Nanobody against an Hpt domain-containing protein: design notes

The target is an Hpt domain-containing protein from Eubacteriales. Hpt domains typically pass phosphoryl groups along bacterial signalling relays. The sequence used here may be one domain of a longer protein.

Target sequence: MKFRDLLNEIILEPEVTLTRLGVPMPSIKRYILRFPADPSYAQLKTAIGSREPGAIYHAAHNFKGLCLNLGFTPLAAHCQQLCVYAKKKDLEACNHTFNSVQISYYKIITSIETYMQTASD

The binder is a nanobody, and its three CDR loops make the contacts.

Starting nanobody: QVQLQESGGGLVQAGGSLRLSCAASGHTFSIEAMGWFRQAPGKEREFVGAIFWEIGSTSYADSVKDRFTISRDNAKNTVYLEMNNLKPEDTAVYYCAALEAPALYQLRGGQADYWGQGTQVTVSS

Predicted structure:
Amino acid sequence: MKFRDLLNEIILEPEVTLTRLGVPMPSIKRYILRFPADPSYAQLKTAIGSREPGAIYHAAHNFKGLCLNLGFTPLAAHCQQLCVYAKKKDLEACNHTFNSVQISYYKIITSIETYMQTASD
Amino acid sequence: QVQLQESGGGLVQAGGSLRLSCAASGHTFSIEAMGWFRQAPGKEREFVGAIFWEIGSTSYADSVKDRFTISRDNAKNTVYLEMNNLKPEDTAVYYCAALEAPALYQLRGGQADYWGQGTQVTVSS
Repeated sequence: MKFRDLLNEIILEPEVTLTRLGVPMPSIKRYILRFPADPSYAQLKTAIGSREPGAIYHAAHNFKGLCLNLGFTPLAAHCQQLCVYAKKKDLEACNHTFNSVQISYYKIITSIETYMQTASD
Repeated sequence: QVQLQESGGGLVQAGGSLRLSCAASGHTFSIEAMGWFRQAPGKEREFVGAIFWEIGSTSYADSVKDRFTISRDNAKNTVYLEMNNLKPEDTAVYYCAALEAPALYQLRGGQADYWGQGTQVTVSS
């Protein structure tokens, strides 16, 4: 599996993301491969468990920013939805939306892991 | 903040089977991945396999692929290593490890946030 194949699998519009970041491919590769180690998802999961709307909003907003930077547009949209529900203090909607965050997140995570196991470059 | 305790080690004949358990306690809500390692006498600790805590997907070292299975029980905060068709070269101390991030490649590289104390597995010929 080539790194470009991974990008096409996990990023909705890879050329838009590559142009926006404006850095060499080795740097892009480092950013993408470090994503599973970034603490933002774990911090959001912790905030969801706390049932504190302010904490959820802050963590969701932060994770959204990372996802937008890397071009994970559907995941970022779920994070934005969390921000909306957290502002409304609707904890049940937050929990439901977090399920969508988890599904989208782990789809990306498993793709990265598969690349790391089968990388030809 | 997280403690890992392995159990289920022992002596088994070649061709036999054994199941190891690793119970996690403490602040376990933060765990995103768990793995198994082993260290034979005079050798470096080596990766055996790992599991994503939330989704149950697994990854294995080539040397144990098709013989070992990792599973988890989220309600008990426990991960298992089912070892089948055991060989004398599987003799080692087996360690449980955990990460607060779902970066299985870090486990494959020997990095973990938490380590257990290990359990001895001895496979007689």

Numbering is sequential along each chain, not an antibody scheme. All structures and binding effects described here are computed predictions; none has been measured.

The site lies mostly on target helices. One side offers Pro36, Ala37, Tyr41, Ala42 and Lys45; the other offers Tyr105, Tyr106, Ile109, Glu113 and Met116. It is therefore a largely greasy, aromatic surface with a positive charge at Lys45 and a negative one at Glu113. In the starting model, the binder's Glu32 and Glu54 both pair with the target's Lys45, Phe52 lies against the Tyr106 and Ile109 side, and CDR3 covers Pro36 and Ala37.

1. Ala33→Ile/Tyr105→His. Ala33, in CDR1, has no steady contact with the target. Tyr105, in CDR3, uses its side chain to hydrogen-bond the backbone of the target's Leu33 and rests against Pro36 and Met116. The mutant is predicted to be helpful, a plain gain, and becomes the current lead. His105 now hydrogen-bonds the target's Glu113 through both backbone and side chain, and still touches Met116; Leu104 adds a backbone hydrogen bond to Glu113. Ile33 still touches nothing steadily. Histidine is polar and can carry positive charge, which probably suits acidic Glu113, but the two replacements are not separated.

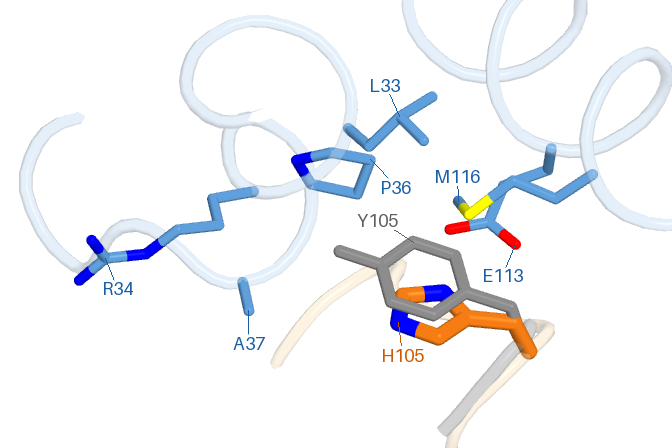
Tyr105→His, with the old side chain in gray, the new one in orange and target residues Leu33, Arg34, Pro36, Ala37, Glu113 and Met116 in blue. Dashes in these pictures mark polar contacts in a single prediction; the text follows the consensus of the predictions, so the two can differ.

2. Leu104→Phe/His105→Tyr. Both CDR3 residues sit at the target's Glu113 in the current lead: Leu104 packs there and adds a backbone hydrogen bond, while His105 hydrogen-bonds it and also touches Met116. By the model, this mutant is much less likely to bind, and the lead stays. No reliable placement emerges, so there are no new contacts to read. Tyr105 was already present in the starting nanobody, so the size of the drop hints that bulky Phe104 contributes, though the pair cannot prove it.

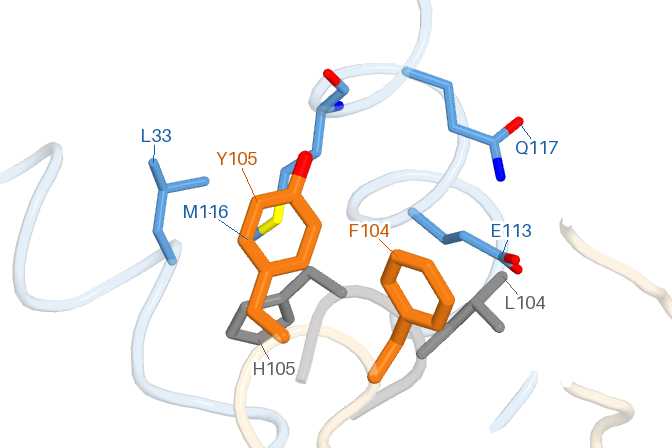
His105→Tyr and Leu104→Phe near target residues Leu33, Glu113, Met116 and Gln117.

3. Phe29→Leu/Glu32→Leu. These CDR1 residues both meet the target's Lys45. Phe29 packs against it and gives it a backbone hydrogen bond; Glu32 forms a salt bridge with it and hydrogen-bonds Tyr106. The double mutant is predicted to be strongly harmful and is not carried forward. The model is unsure where the binder sits, so the new contacts are unknown. Leucine cannot replace the charge of Glu32, but whether that loss drives the result cannot be told from this pair.

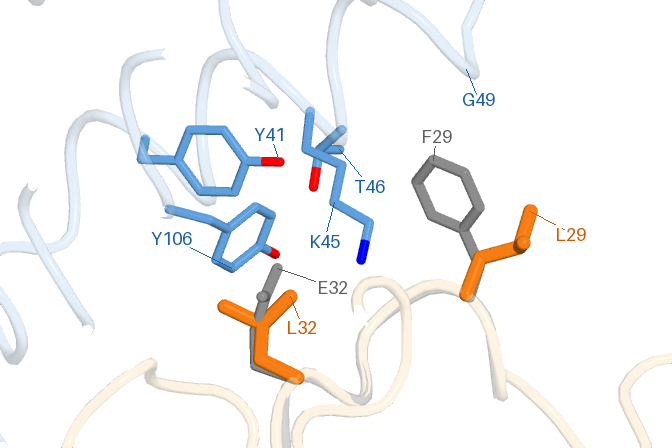
Glu32→Leu and Phe29→Leu, laid onto the earlier design's pose, near target residues Tyr41, Lys45, Thr46, Gly49 and Tyr106.

4. Pro102→Leu/Ala103→Val/His105→Lys. All three lie in CDR3. Pro102 packs on the target's Tyr105 and Ile109, Ala103 on Pro36 and Ala37, and His105 on Glu113 and Met116, with hydrogen bonds to Glu113. The outcome is a large predicted loss, and the current lead is kept. The computed pose is too uncertain to show what the new side chains touch. Lysine could still attract Glu113, so charge alone is a poor explanation; the extra bulk of Val103 may crowd the loop, but the three effects are not separated.

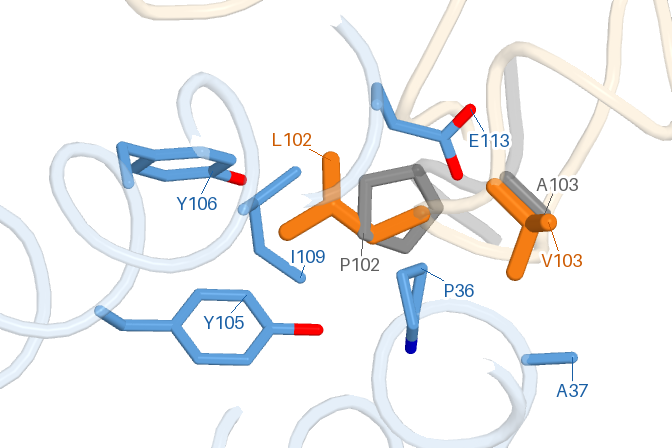
Pro102→Leu and Ala103→Val, laid onto the earlier design's pose, near target residues Pro36, Ala37, Tyr105, Tyr106, Ile109 and Glu113.

5. Phe52→Glu/Ser57→Thr/Leu104→Gly. Phe52, in CDR2, packs on the target's Ile109. Ser57, also in CDR2, has no steady contact, and Leu104 in CDR3 packs on and hydrogen-bonds Glu113 as before. This mutant is far less likely to bind, by the model, and is dropped. Again there is no trustworthy interface to inspect. One likely cost is putting a charged side chain where an aromatic one met greasy Ile109, while glycine also removes the whole Leu104 side chain. The trial cannot divide the blame.

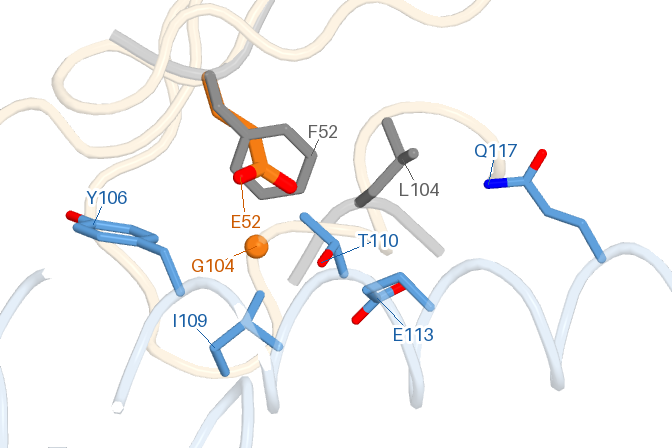
Leu104→Gly and Phe52→Glu, laid onto the earlier design's pose, near target residues Tyr106, Ile109, Thr110, Glu113 and Gln117.

6. Ala101→Val/Leu104→Thr. Ala101, in CDR3, makes only slight contact with the target's Pro36 and Ala37. Leu104 packs on Glu113 and hydrogen-bonds it through its backbone. Predicted binding falls sharply, leaving the lead unchanged. The model gives no dependable position for either new side chain. Threonine is smaller and more polar than leucine, so weaker packing at 104 is a plausible cause, but Val101 changes at the same time.

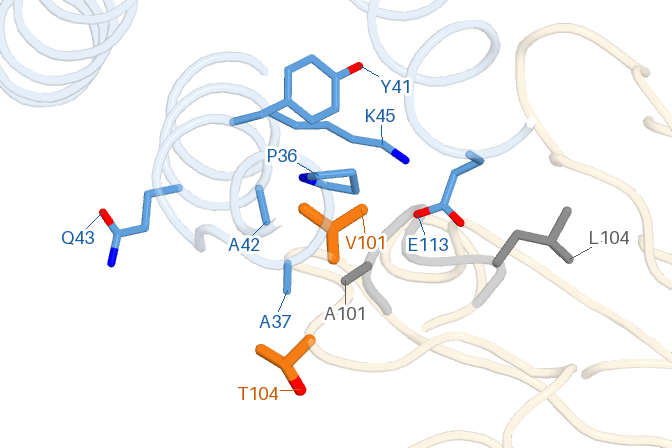
Leu104→Thr and Ala101→Val, laid onto the earlier design's pose, near target residues Pro36, Ala37, Tyr41, Ala42, Gln43, Lys45 and Glu113.

7. Glu32→Leu/Ala101→Thr/Pro102→Ala. Glu32 holds the target's Lys45 by a salt bridge and hydrogen-bonds Tyr106. Ala101 lightly meets Pro36 and Ala37, and Pro102 packs on Tyr105 and Ile109. The triple mutant is predicted to be helpful, a plain gain, and replaces the current lead. Leu32 now packs on the target's Tyr41 and Ala42, and Thr101 on Ala37. Ala102 keeps its two contacts and gains a backbone-to-backbone hydrogen bond with Pro36. Elsewhere, Ile31 gains a backbone hydrogen bond to Lys45 and Glu54 a hydrogen bond to Tyr41, while Ser59 loses its hydrogen bond to Gln117. Nonpolar leucine probably suits Tyr41 and Ala42, but the gain belongs to the set.

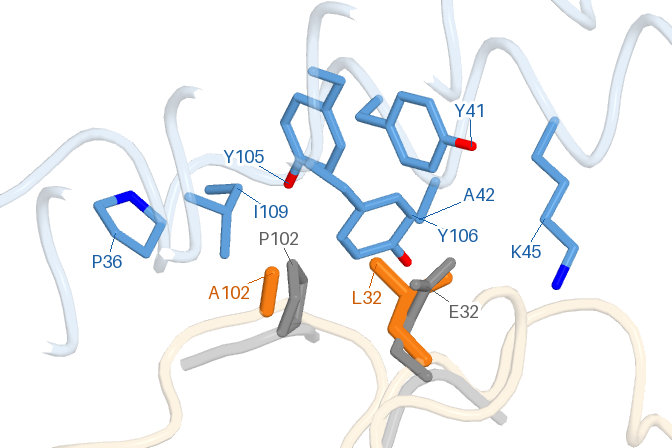
Pro102→Ala and Glu32→Leu near target residues Pro36, Tyr41, Ala42, Lys45, Tyr105, Tyr106 and Ile109.

8. Phe52→Asn/Ile55→Leu/Gln106→Phe. In CDR2, Phe52 packs on the target's Tyr106 and Ile109, and Ile55 on Tyr106. The binder's Gln106, in CDR3, grazes Ala37. This mutant is less likely to bind, by the model, a plain loss, and the lead stands. Asn52 keeps Tyr106 but loses Ile109, Leu55 still packs on Tyr106, and Phe106 now packs on Ala37. Arg108 loses its contact with Gln117. Asparagine is smaller and more polar than phenylalanine, so the weakened greasy contact at 52 is a reasonable suspect, not a proven one.

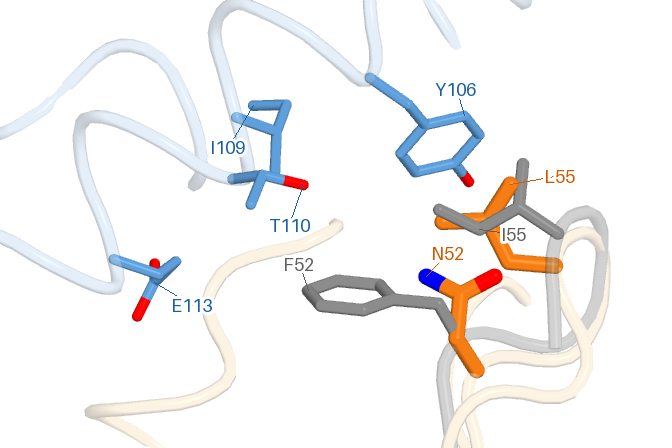
Phe52→Asn and Ile55→Leu near target residues Tyr106, Ile109, Thr110 and Glu113.

9. Leu32→Asn/Phe52→Trp. Leu32 packs on the target's Tyr41 and Ala42; Phe52 packs on Tyr106 and Ile109. Together the replacements are predicted to be harmful, plainly though not drastically, and neither is kept. Asn32 trades its packing for a hydrogen bond to Tyr106. Trp52 holds both old contacts and reaches Thr110 and Glu113 as well. More contact at 52 therefore does not bring a better prediction; the loss of nonpolar packing at 32 may outweigh it.

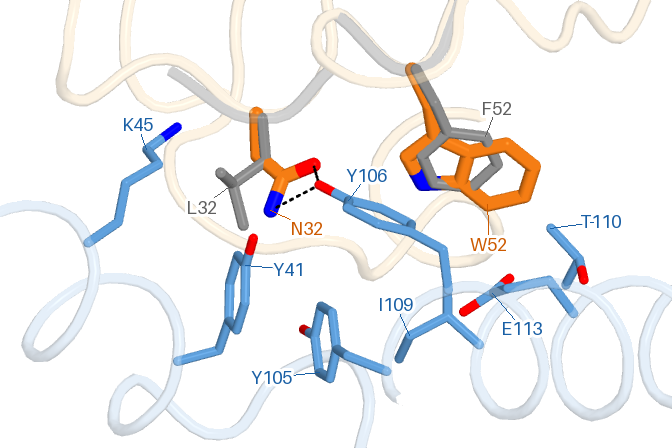
Phe52→Trp and Leu32→Asn near target residues Tyr41, Lys45, Tyr105, Tyr106, Ile109, Thr110 and Glu113.

10. Ser59→Glu. Ser59 sits in CDR2 at the edge of the interface, with only a glancing contact to the target's Gln117. This single replacement is predicted to be strongly harmful, and the current lead remains. The model no longer settles on a clear binding arrangement. Glutamate brings both size and negative charge, but the faint contact of Ser59 does not explain so large an effect.

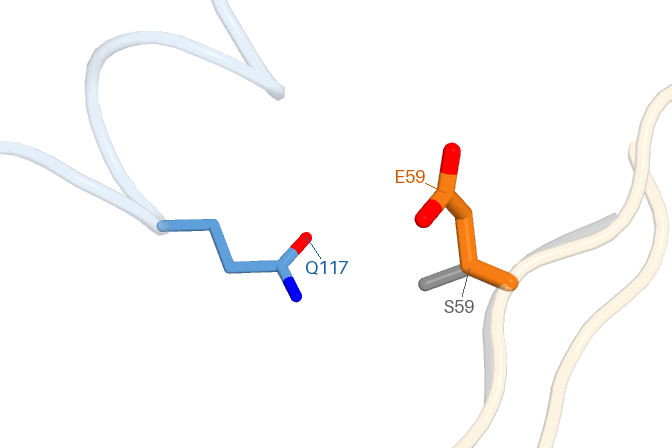
Ser59→Glu, laid onto the earlier design's pose, near target residue Gln117.

11. Glu54→Gln. In CDR2, Glu54 forms a salt bridge with the target's Lys45, hydrogen-bonds Tyr41, Gln102 and Tyr106, and packs on all four. With this one replacement, the mutant is much less likely to bind, by the model, so Glu54 is retained. Gln54 still packs on Lys45, Gln102 and Tyr106 and keeps the Tyr106 hydrogen bond, but its other hydrogen bonds and the salt bridge are gone. Glutamine is nearly the same size but neutral, so lost charge is the likely reason.

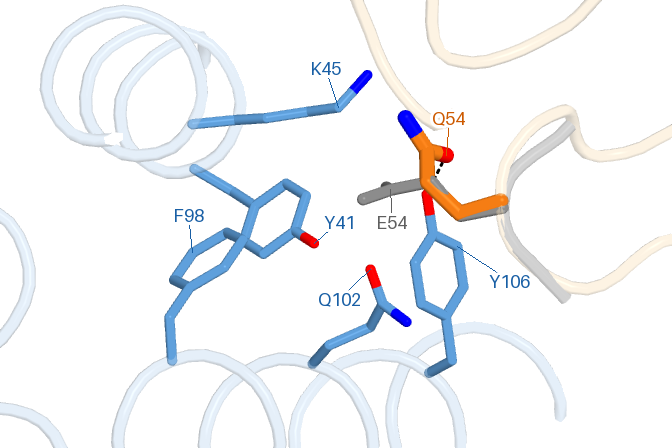
Glu54→Gln near target residues Tyr41, Lys45, Phe98, Gln102 and Tyr106.

12. Glu54→Asp/Ala103→Pro. Glu54 makes the same network around the target's Lys45. Ala103, in CDR3, packs on Pro36 and Ala37 and shares a backbone-to-backbone hydrogen bond with Pro36. A severe predicted loss follows, and the lead does not change. The new interface cannot be read with confidence. Aspartate keeps the negative charge but is shorter, which may cost it reach; proline also stiffens the loop, so the cause stays open.

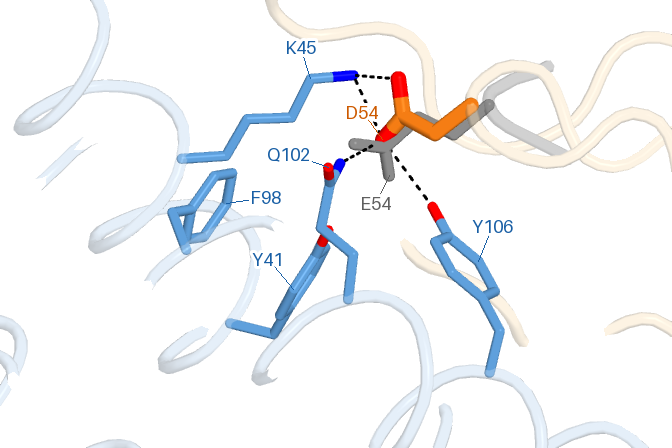
Glu54→Asp near target residues Tyr41, Lys45, Phe98, Gln102 and Tyr106.

13. Leu32→Trp/Arg108→Lys. Leu32 packs on the target's Tyr41 and Ala42, and Arg108, in CDR3, packs on Gln117. The pair is predicted to be highly harmful and goes no further. Where the new side chains would rest is unclear. Lysine preserves the positive charge at 108, whereas tryptophan is much larger than leucine and may not fit at 32. That is only an inference, since both positions change.

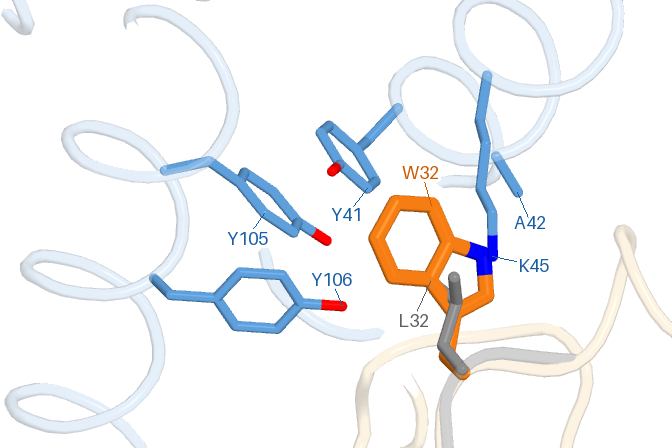
Leu32→Trp, laid onto the earlier design's pose, near target residues Tyr41, Ala42, Lys45, Tyr105 and Tyr106.

14. Phe29→Leu. Phe29 packs on the target's Lys45, Thr46 and Gly49 and gives Lys45 a backbone hydrogen bond. Alone in the present background, this replacement is predicted to be helpful, a plain gain, and the mutant becomes the current lead. Leu29 keeps the backbone hydrogen bond but packs only on Gly49. The contact list shrinks, so it does not explain the improvement.

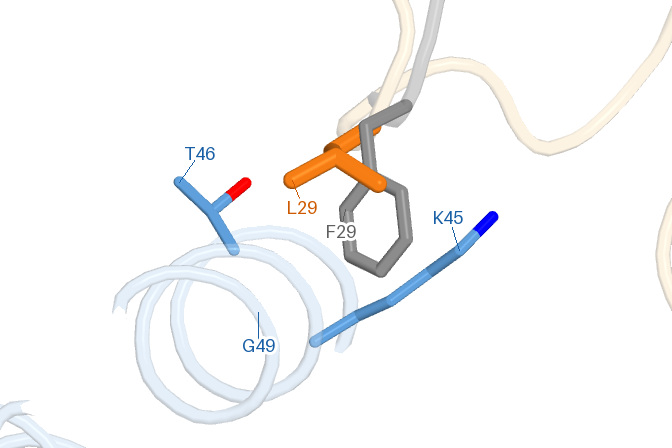
Phe29→Leu near target residues Lys45, Thr46 and Gly49.

15. Thr101→Tyr/Ala102→Arg. Thr101 packs on the target's Ala37. Ala102 packs on Tyr105 and Ile109 and shares a backbone-to-backbone hydrogen bond with Pro36. By the model, the mutant is far less likely to bind, and the lead holds. Its pose is not well enough defined to list contacts. Both new side chains are much larger, and arginine adds charge beside greasy Ile109, so crowding or poor polarity could be at work; the pair does not say which.

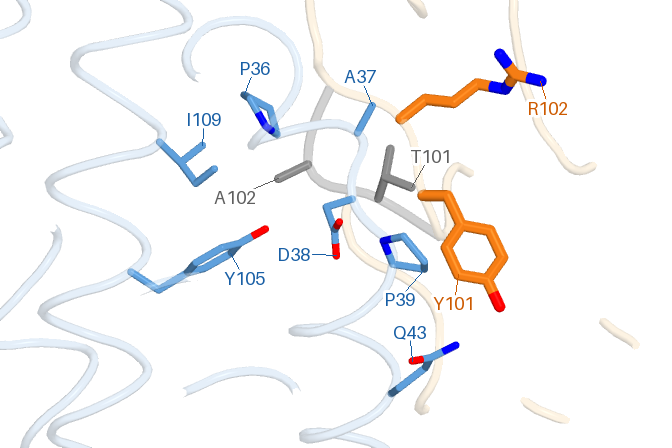
Ala102→Arg and Thr101→Tyr, laid onto the earlier design's pose, near target residues Pro36, Ala37, Asp38, Pro39, Gln43, Tyr105 and Ile109.

16. Ile55→Asn. Ile55, in CDR2, packs on the target's Tyr106. This lone replacement is predicted to be strongly harmful and is rejected. No firm placement is available for Asn55. The likely reason is polarity: asparagine offers Tyr106 a poorer nonpolar partner than isoleucine does.

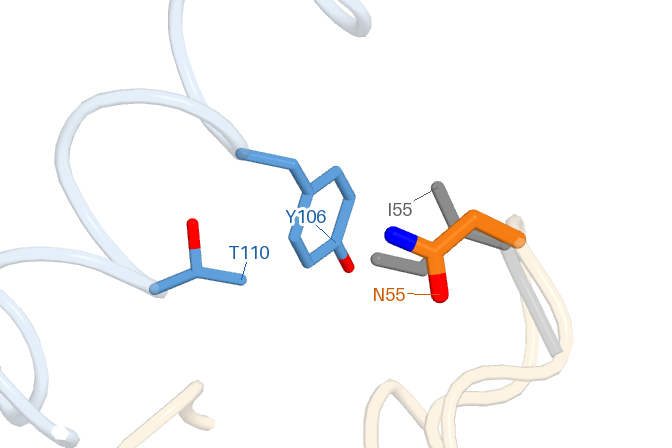
Ile55→Asn, laid onto the earlier design's pose, near target residues Tyr106 and Thr110.

The overall best is the mutant from paragraph 14. It differs from the starting nanobody by Phe29→Leu, Glu32→Leu, Ala33→Ile, Ala101→Thr, Pro102→Ala and Tyr105→His, and its predicted binding is far better.

Final nanobody: QVQLQESGGGLVQAGGSLRLSCAASGHTLSILIMGWFRQAPGKEREFVGAIFWEIGSTSYADSVKDRFTISRDNAKNTVYLEMNNLKPEDTAVYYCAALETAALHQLRGGQADYWGQGTQVTVSS

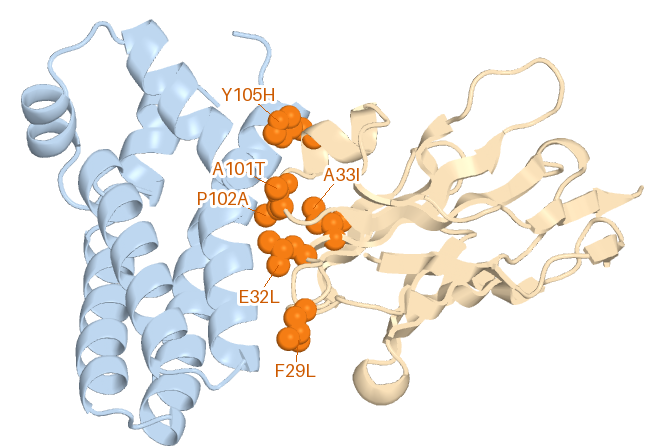
The whole final complex, with the target in pale blue, the binder in pale orange and the side chains that differ from the start as orange spheres.

What this target wants from a binder

The predictions favor a glutamate at 54, beside the target's Lys45, Tyr41, Gln102 and Tyr106. Neutral glutamine fails there on its own; shorter aspartate fails too, but only alongside another change. Against Tyr106, they favor a nonpolar side chain at 55, where asparagine alone is strongly harmful. Phenylalanine remains the best choice seen at 52, although glutamate, asparagine and tryptophan were each tried only in combinations.

In CDR1, leucine at 29 is a gain in its own right in the later background. Leucine at 32 suits Tyr41 and Ala42 in the final model, but context matters: the failed mutant of paragraph 3 differs from the final design only in having Ala101 and Pro102 instead of Thr101 and Ala102. Those two CDR3 replacements, together, appear to make the leucines workable.

Along Pro36 and Ala37, the predictions favor small residues at 101 to 103; the bulkier or stiffer options tried all sit in losing combinations. Near Glu113, leucine at 104 and histidine at 105 are the best supported pair, though no trial isolates either. At the edge, glutamate at 59 is best avoided, even though the contacts do not show why.